# Fitting a nanobody to a strand and a helical surface of PTPN20

The site on human tyrosine-protein phosphatase non-receptor type 20 (PTPN20) posed a mixed chemical problem. An exposed strand offered backbone hydrogen bonds, while nearby helices placed lysine and arginine among hydrophobic side chains. Because these basic residues carry their charges on long hydrocarbon stems, a binder could meet them either with an acid at the tip or with a nonpolar group along the side.

Target sequence: IMQEFMALELKNLPGEFNSGNQPSNREKNRYRDILPYDSTRVPLGKSKDYINASYIRIVNCGEEYFYIATQGPLLSTIDDFWQMVLENNSNVIAMITREIEGGIIKCYHYWPISLKKPLELKHFRVFLENYQILQYFIIRMFQVVEKSTGTSHSVKQLQFTKWPDHGTPASADSFIKYIRYARKSHLTGPMVVHCSAGIGRTGVFLCVDVVFCAIVKNCSFNIMDIVAQMREQRSGMVQTKEQYHFCYDIVLEV

Starting nanobody sequence: QVQLQESGGGLVQPGGSLRLSCAASGFTFSSYRMSWVRQAPGEGREWVSGISSSGGSTDYADSVKGRFTIARDNVKNTLYLLMDSLKSDDTAVYYCAKEGSHTLDSWPDYFDSWGQGTQVTVSS

In silico complex, binder last:
């Protein structure tokens, strides 16, 4: 396991970060060194505007699993985030962080605070239709209305709230339940997955989701290959050796 | 058919105590994890506390930790919630909820059965 992770770390992948490194886009990145590749970044609108987000396509046993891996939105990028979700027709957002961890802001509160007052954006209005706070995660149902057309789009957000400030969850069971519920909830578009930077916990989620789908279909899988595919499409997916080991730990519990 | 019936709610002053009960029938009570879930007026549902099938493991939402105690009696098929040091923020309808069975092949709703709820009101 450790040798696999070191081999992944040593692999020199070609790719450019020109869009994320432009001075005009500096404020759109939560971490200046965690950027999408130009070739796989998610464009916004006709002008292909910048958001710190990457398309991820993972192929296993002839099946393709499609995701958007992205950072936790900033105050300045909330409009862009919802535009991305709608333009890609995504109905599931998996958020693998609390807004504040250890006194540090990890992700801005990009959704309406209450059932009574919608979030007003430039082109959209986001309504919180319902929510359910569970032991390990929070389910939020949103209706997103495009102001110009009046059309609406349903989005389910699933926020995992029990990832420890350091390391990985001691029990895999809670995260397994979360991933399977997210997969069950998926209907349209790529699954949008984020944590703070959009590479660590996000990488674990994508890897384990693909493995579980393979197990259900009685198909082979290779965790190193899955992580290698992700890293070709967003730099540094599955950030630490502990996270990489946790992918194996989860699978062994199944 | 699964049936869950809550009781023991009522009106209480801040700092007071209540004991909720949930009578369960129509399933093997001792085989399932059980929870209390509450819903304040105009709000979503909030998990409050859970207990393992044997009763050996319990957990609580941060908002009630240290004040509430969950327990079960697998002989009487009854779930309990002892609520101490009640606050106005605890005002809600309290539901008894049964966690569904799950495997990789089959994943039912997180809670597959609910009671009708019992009202708890904390006011001065």
């Amino acid at each position: 396991i450790m040798q696999e992770f070191m081999a992944l770390e040593l692999k020199n992948l070609p790719g450019e970060f020109n869009s994320g490194n432009q001075p005009s886009n500096r404020e759109k990145n939560r971490y200046r060194d965690i950027l999408p590749y130009d070739s796989t970044r998610v464009p916004l609108g006709k002008s292909k505007d910048y958001i710190n987000a990457s398309y991820i396509r993972i192929v296993n046993c002839g099946e393709e699993y499609f995701y958007i891996a992205t950072q936790g939105p900033l105050l300045s990028t909330i409009d862009d985030f919802w535009q991305m979700v709608l333009e890609n027709n995504s109905n599931v957002i998996a958020m693998i962080t609390r807004e504040i961890e250890g006194g540090i802001i990890k992700c801005y509160h990009y959704w309406p605070i209450s059932l009574k007052k919608p979030l007003e954006l430039k082109h959209f209005r986001v309504f919180l239709e319902n929510y359910q706070i569970l032991q390990y995660f929070i389910i939020r149902m949103f209706q997103v209305v495009e102001k110009s057309t009046g059309t609406s789009h349903s989005v389910k957000q699933l926020q995992f709230t029990k990832w420890p400030d350091h390391g990985t969850p001691a029990s895999a069971d809670s995260f397994i339940k979360y991933i399977r519920y997210a997969r069950k909830s998926h209907l349209t578009g790529p699954m949008v997955v984020h944590c703070s930077a959009g590479i660590g916990r996000t990488g674990v989620f994508l890897c384990v989701d693909v493995v579980f789908c393979a197990i259900v279909k009685n198909c082979s899988f290779n965790i190193m290959d899955i992580v290698a595919q992700m890293r070709e499409q967003r730099s540094g997916m599955v950030q630490t050796k502990e996270q990489y080991h946790f992918c194996y730990d989860i699978v062994l519990e199944v | 058919q699964v049936q869950l019936q809550e009781s023991g709610g009522g009106l209480v002053q801040p700092g007071g105590s209540l004991r909720l009960s949930c009578a369960a029938s129509g399933f093997t009570f001792s085989s399932y994890r059980m929870s209390w879930v509450r819903q304040a007026p105009g709000e979503g549902r909030e998990w409050v506390s859970g207990i393992s099938s044997s009763g050996g493991s319990t957990d609580y939402a941060d908002s009630v930790k240290g004040r509430f105690t969950i327990a079960r009696d697998n002989v009487k098929n009854t779930l309990y919630l002892l609520m101490d040091s009640l606050k106005s923020d605890d005002t809600a309808v309290y539901y008894c909820a049964k966690e569904g069975s799950h495997t990789l092949d089959s994943w039912p709703d997180y809670f597959d059965s609910w009671g009708q709820g019992t009202q708890v009101t904390v006011s001065s």

All structures and effects on binding came from computation, with nothing measured in an experiment. Residues are numbered sequentially along each chain, without an antibody numbering scheme.

In the starting model, the nanobody's framework residues E43 to W47 lay along target Y131 to Q135, and its R33 and D59 hydrogen-bonded to target Q135. The third complementarity-determining region (CDR3) covered the helices, with L104 set among target R180, F212, I215 and V254, and with E99 and D109 forming salt bridges to target K177 and K184, respectively.

A script chose the replacements, all in the nanobody's CDR3. Each mutant was built on and compared with the baseline, the best design up to that point.

## H102->W, W107->L and D109->Y

The mutant carrying H102->W, W107->L and D109->Y ranked level with the starting design, which remained the baseline. Where histidine had only grazed target K177, W102 lay against I176, K177 and R180. Position 107 shifted from target K177 and R180 to K184, and binder D105 and P108 gained contacts. However, Y109 gave up the salt bridge to target K184, and binder F111 left target L134, so gains and losses may have cancelled.

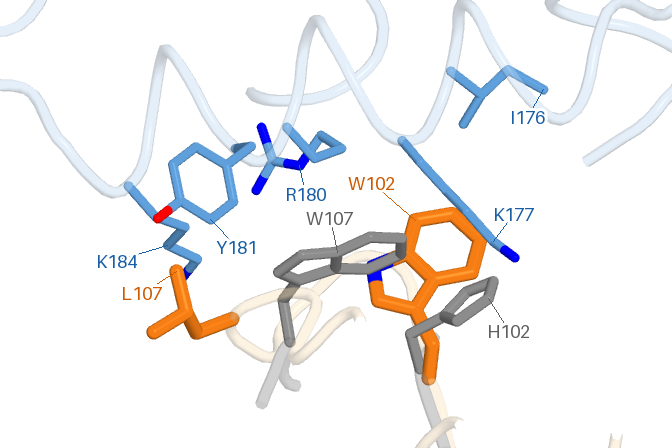
W107->L and H102->W are shown near target I176, K177, R180 and K184, with old side chains in gray, new ones in orange and target residues in blue. Each close-up shows one of several predicted models, with close polar atoms joined by dashes; the text goes by what most predictions agree on, which may be fewer bonds.

## D105->W

D105->W left predicted affinity essentially unchanged and was not kept. The indole rested on target V216, which the aspartate had hardly reached, and binder P108 gained a backbone hydrogen bond to target K184. Meanwhile, binder R33 lost its hydrogen bond to target Q135. A better local match did not improve the interface as a whole.

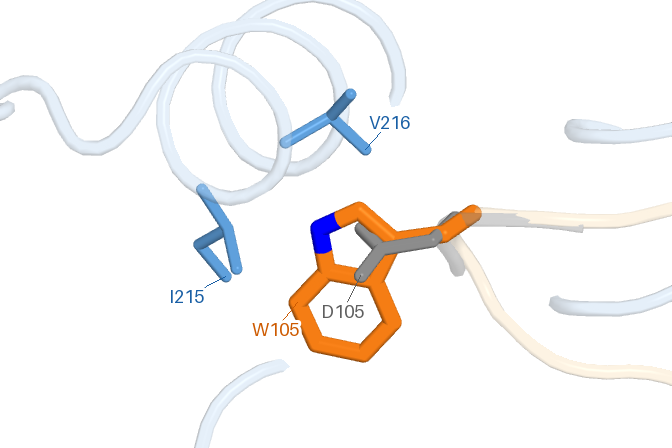
D105->W is shown beside target I215 and V216.

## H102->W and W107->Y

Together, H102->W and W107->Y were expected to enhance affinity, and this mutant became the baseline. W102 turned a glancing contact with target K177 into steady packing, while Y107 lay against target R180 and K184 instead of K177 and R180. Aromatic faces suit the stems and charges of basic side chains, and the rings plausibly shared this surface more effectively. The comparison did not separate their contributions.

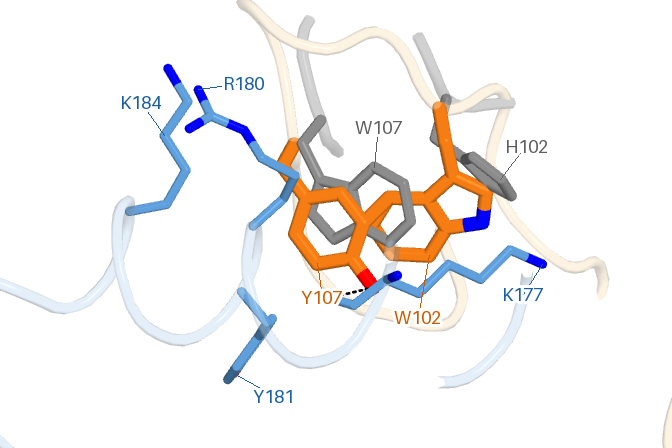
W107->Y and H102->W are shown with target K177, R180, Y181 and K184.

## G100->T and Y107->L

The calculation was indifferent to G100->T with Y107->L, so the baseline stood. Neither glycine nor threonine at 100 engaged the target consistently. L107 preserved the tyrosine's contacts with target R180 and K184 and added a backbone hydrogen bond to K184, suggesting that this position did not require a ring.

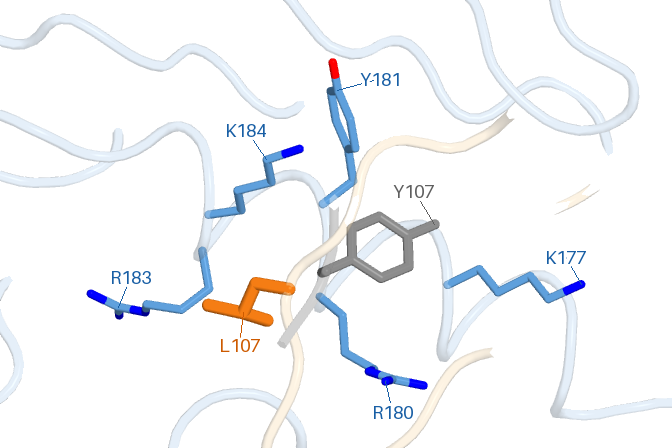
Y107->L is shown among target K177, R180, Y181, R183 and K184.

## S101->P, D105->Y and Y107->L

Combining S101->P, D105->Y and Y107->L was computed to be neutral, and the mutant was set aside. Position 101 stayed clear of the target, and Y105 took over the aspartate's contact with target V216. L107 reached target Y181 as well as R180 and K184, again with a backbone hydrogen bond to K184. Binder L104 lost its backbone hydrogen bond to target R180, which may have offset those additions.

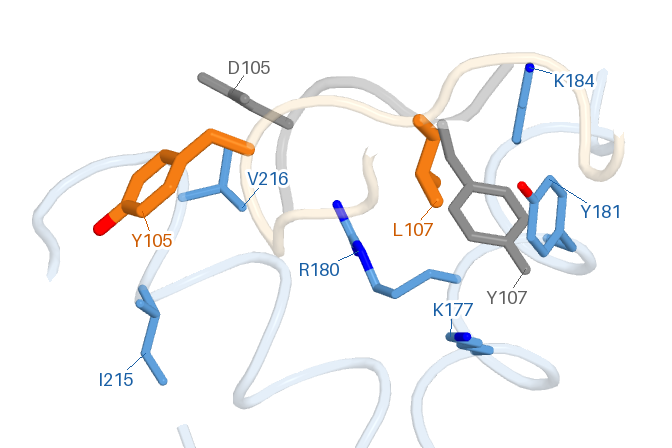
Y107->L and D105->Y are shown with target R180, Y181, K184, I215 and V216.

## Y107->L and D109->E

With Y107->L and D109->E, predicted affinity was higher, and both replacements were carried forward. Leucine added target Y181 to the tyrosine's contacts with R180 and K184, whereas E109, like the aspartate before it, only brushed Y181. A compact, branched side chain may have fitted well between the target's ring and basic stems. Still, Y107->L had brought no gain in other combinations, so the contacts explained this result only partly.

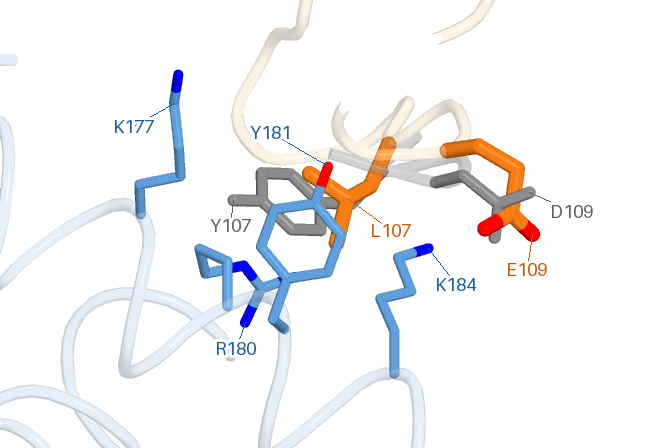
Y107->L and D109->E are shown near target R180, Y181 and K184.

## L107->F and E109->D

The mutant with L107->F and E109->D ranked slightly lower and was dropped. F107 met target K177 and Y181 but no longer R180 or K184, and D109 had no lasting contact. Binder P108 and Y110 lost their backbone hydrogen bonds to target Y181, and Y110 also stopped packing against it. The rigid phenyl ring may have displaced this stretch of the loop, although its effect was not isolated.

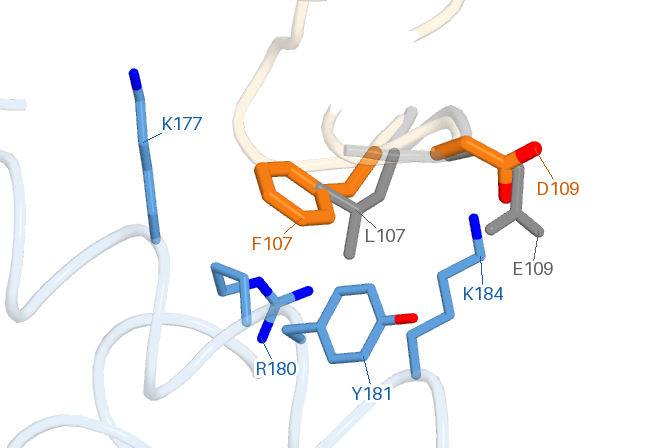
L107->F and E109->D are shown with target K177, R180, Y181 and K184.

## D105->W, S106->D and E109->D

D105->W, S106->D and E109->D made no appreciable difference to predicted affinity, and the baseline was retained. W105 covered target I215 and V216, where aspartate had only skimmed V216. Position 106 remained unengaged, and D109 was at the fringe of target Y181 and K184. The extra hydrophobic contact brought no evident reward.

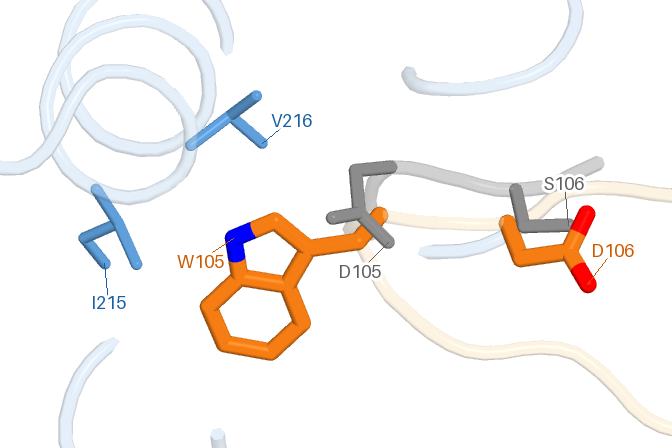
D105->W and S106->D are shown near target I215 and V216.

## D105->W and E109->D

The pair D105->W and E109->D was neither favored nor disfavored by the calculation and was not adopted. W105 again spread over target I215 and V216, and position 109 exchanged a faint contact with target Y181 for a salt bridge to K184. Exposed salt bridges often contribute little because both partners must shed water, which may have applied here.

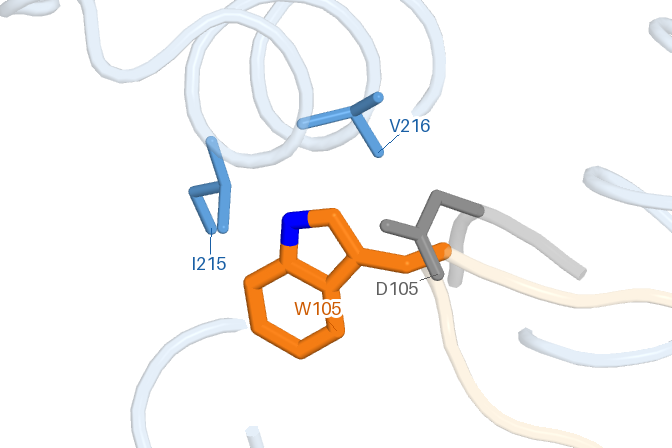
D105->W is shown next to target I215 and V216.

## E109->D

Alone, E109->D ranked about the same as the baseline, so glutamate stayed. D109 made a backbone hydrogen bond to target Y181, which E109 had scarcely contacted. The two acids thus appeared interchangeable here, hinting that leucine mattered more in the earlier pairing of Y107->L with D109->E.

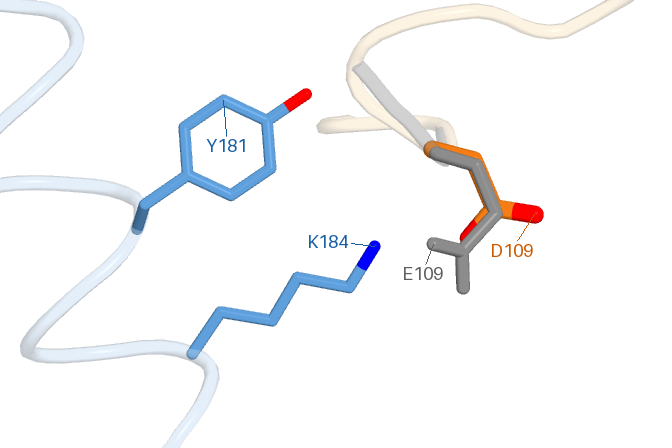
E109->D is shown beside target Y181 and K184.

## G100->A, S101->R, D105->Y and S106->D

The combination of G100->A, S101->R, D105->Y and S106->D was computed to be slightly favorable and became the baseline. Y105 settled against target V216, replacing the aspartate's marginal contact. Positions 100, 101 and 106 had no persistent target contact before or after. Since aromatic residues at 105 had previously appeared in neutral mutants, the small gain could not be assigned to tyrosine, and an effect on loop shape was also possible.

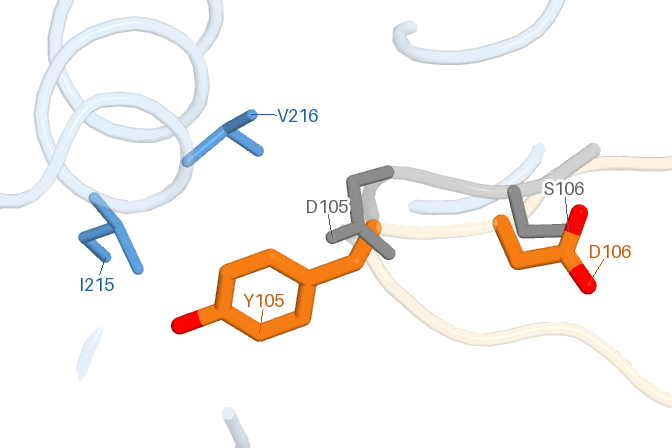
D105->Y and S106->D are shown with target I215 and V216.

## R101->S and E109->D

R101->S with E109->D was expected to leave affinity much as it was, and neither replacement was kept. Position 101 stayed off the target, and either acid at 109 made only fleeting contact with target Y181 and K184. The arginine therefore seemed dispensable.

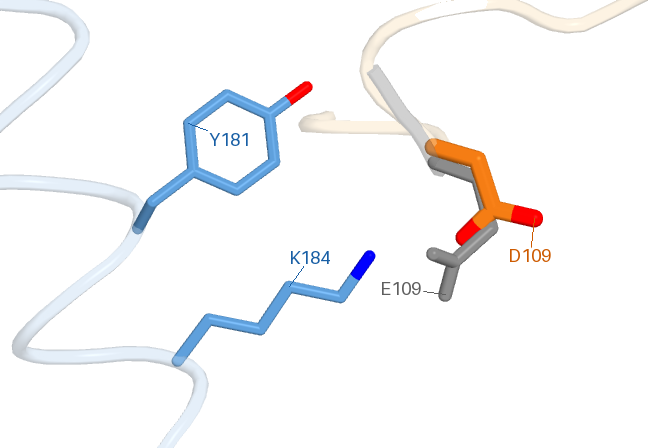
E109->D is shown near target Y181 and K184.

## W102->L

W102->L was expected to reduce affinity, so the baseline kept its tryptophan. Leucine maintained contact with target I176 and K177 and even reached R180, while binder E109 gained a backbone hydrogen bond to target Y181. However, binder L107 lost target Y181, binder Y110 lost target K177, and binder R33 came close to the like charge of K177. This single replacement showed the value of tryptophan, whose broad ring probably suited the lysine and supported neighboring contacts better than leucine could.

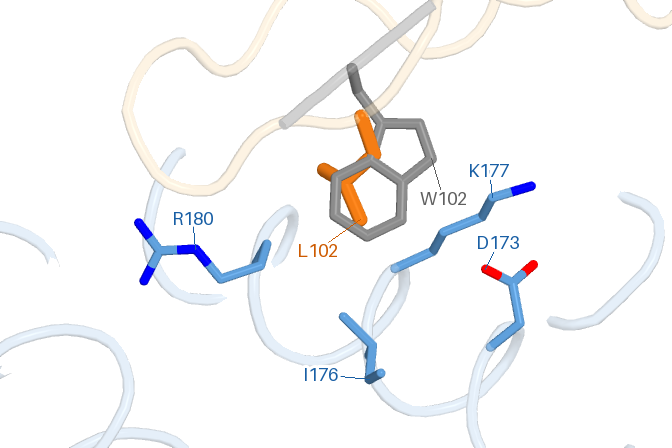
W102->L is shown among target D173, I176, K177 and R180.

## W102->D and P108->L

W102->D with P108->L was strongly disfavored by the calculation and was discarded. D102 gave up the packing against target I176 and K177 and put a negative charge near target D173. L108 lost the proline's backbone hydrogen bond to target Y181 and only grazed Y181 and K184.

Although binder T103 gained a backbone hydrogen bond to target R180, binder L104 withdrew from target F212 and V254, and binder R33 lost its bond to target Q135 and approached K177. Charge repulsion and the loss of proline's rigidity were both plausible causes, but could not be separated.

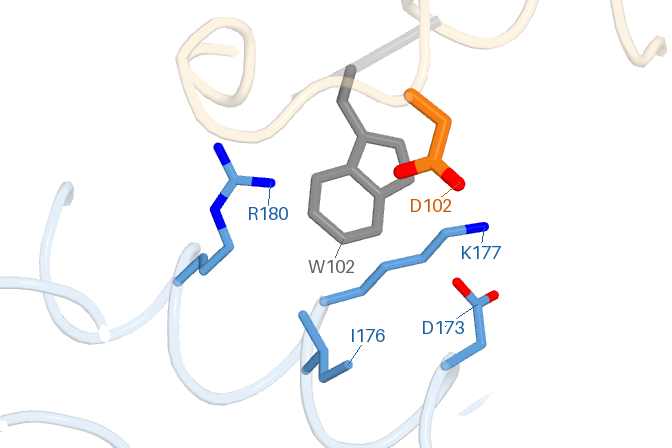
W102->D is shown with target D173, I176, K177 and R180.

## The resulting design

The best design was the baseline carrying G100->A, S101->R, H102->W, D105->Y, S106->D, W107->L and D109->E relative to the start. It ranked far higher than the starting nanobody, and its interface was predicted with confidence.

Final nanobody sequence: QVQLQESGGGLVQPGGSLRLSCAASGFTFSSYRMSWVRQAPGEGREWVSGISSSGGSTDYADSVKGRFTIARDNVKNTLYLLMDSLKSDDTAVYYCAKEARWTLYDLPEYFDSWGQGTQVTVSS

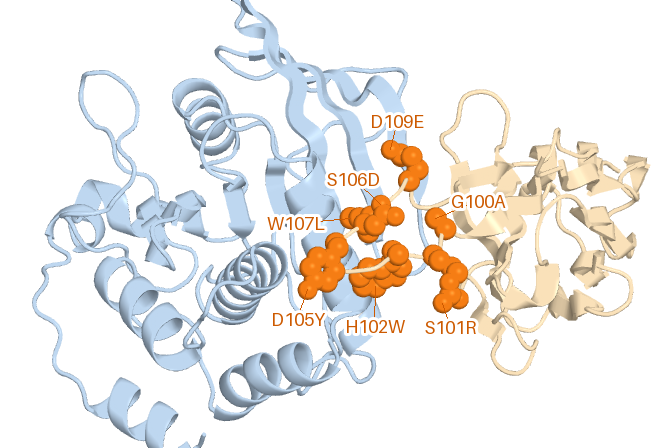
The whole final complex is shown with the target in pale blue, the binder in pale orange and side chains that differ from the start as orange spheres.

## What the predictions favored against PTPN20

The best model kept the original strand pairing, with the backbones of binder R45 and W47 bonded to the target strand at Y131 and I133. Binder R33 and D59 held target Q135, L104 occupied the hydrophobic patch around target F212, I215 and V254, and Y110 and F111 covered target L134. None of these binder positions was varied, so their preferences remained untested.

On the helices, the predictions favored nonpolar contact with the basic side chains. The clearest preference was for tryptophan at binder position 102, against target I176 and K177. The best design also had leucine at 107, against target R180, Y181 and K184, and backbone hydrogen bonds from P108 and Y110 to target Y181. Either acid served at 109, and an aromatic residue at 105 was tolerated without a clear benefit of its own.

The predictions argued against shrinking W102 to leucine and, mildly, against phenylalanine at 107 in the combination tried. Above all, they disfavored an acid at 102, beside target D173, together with the loss of the binder's P108.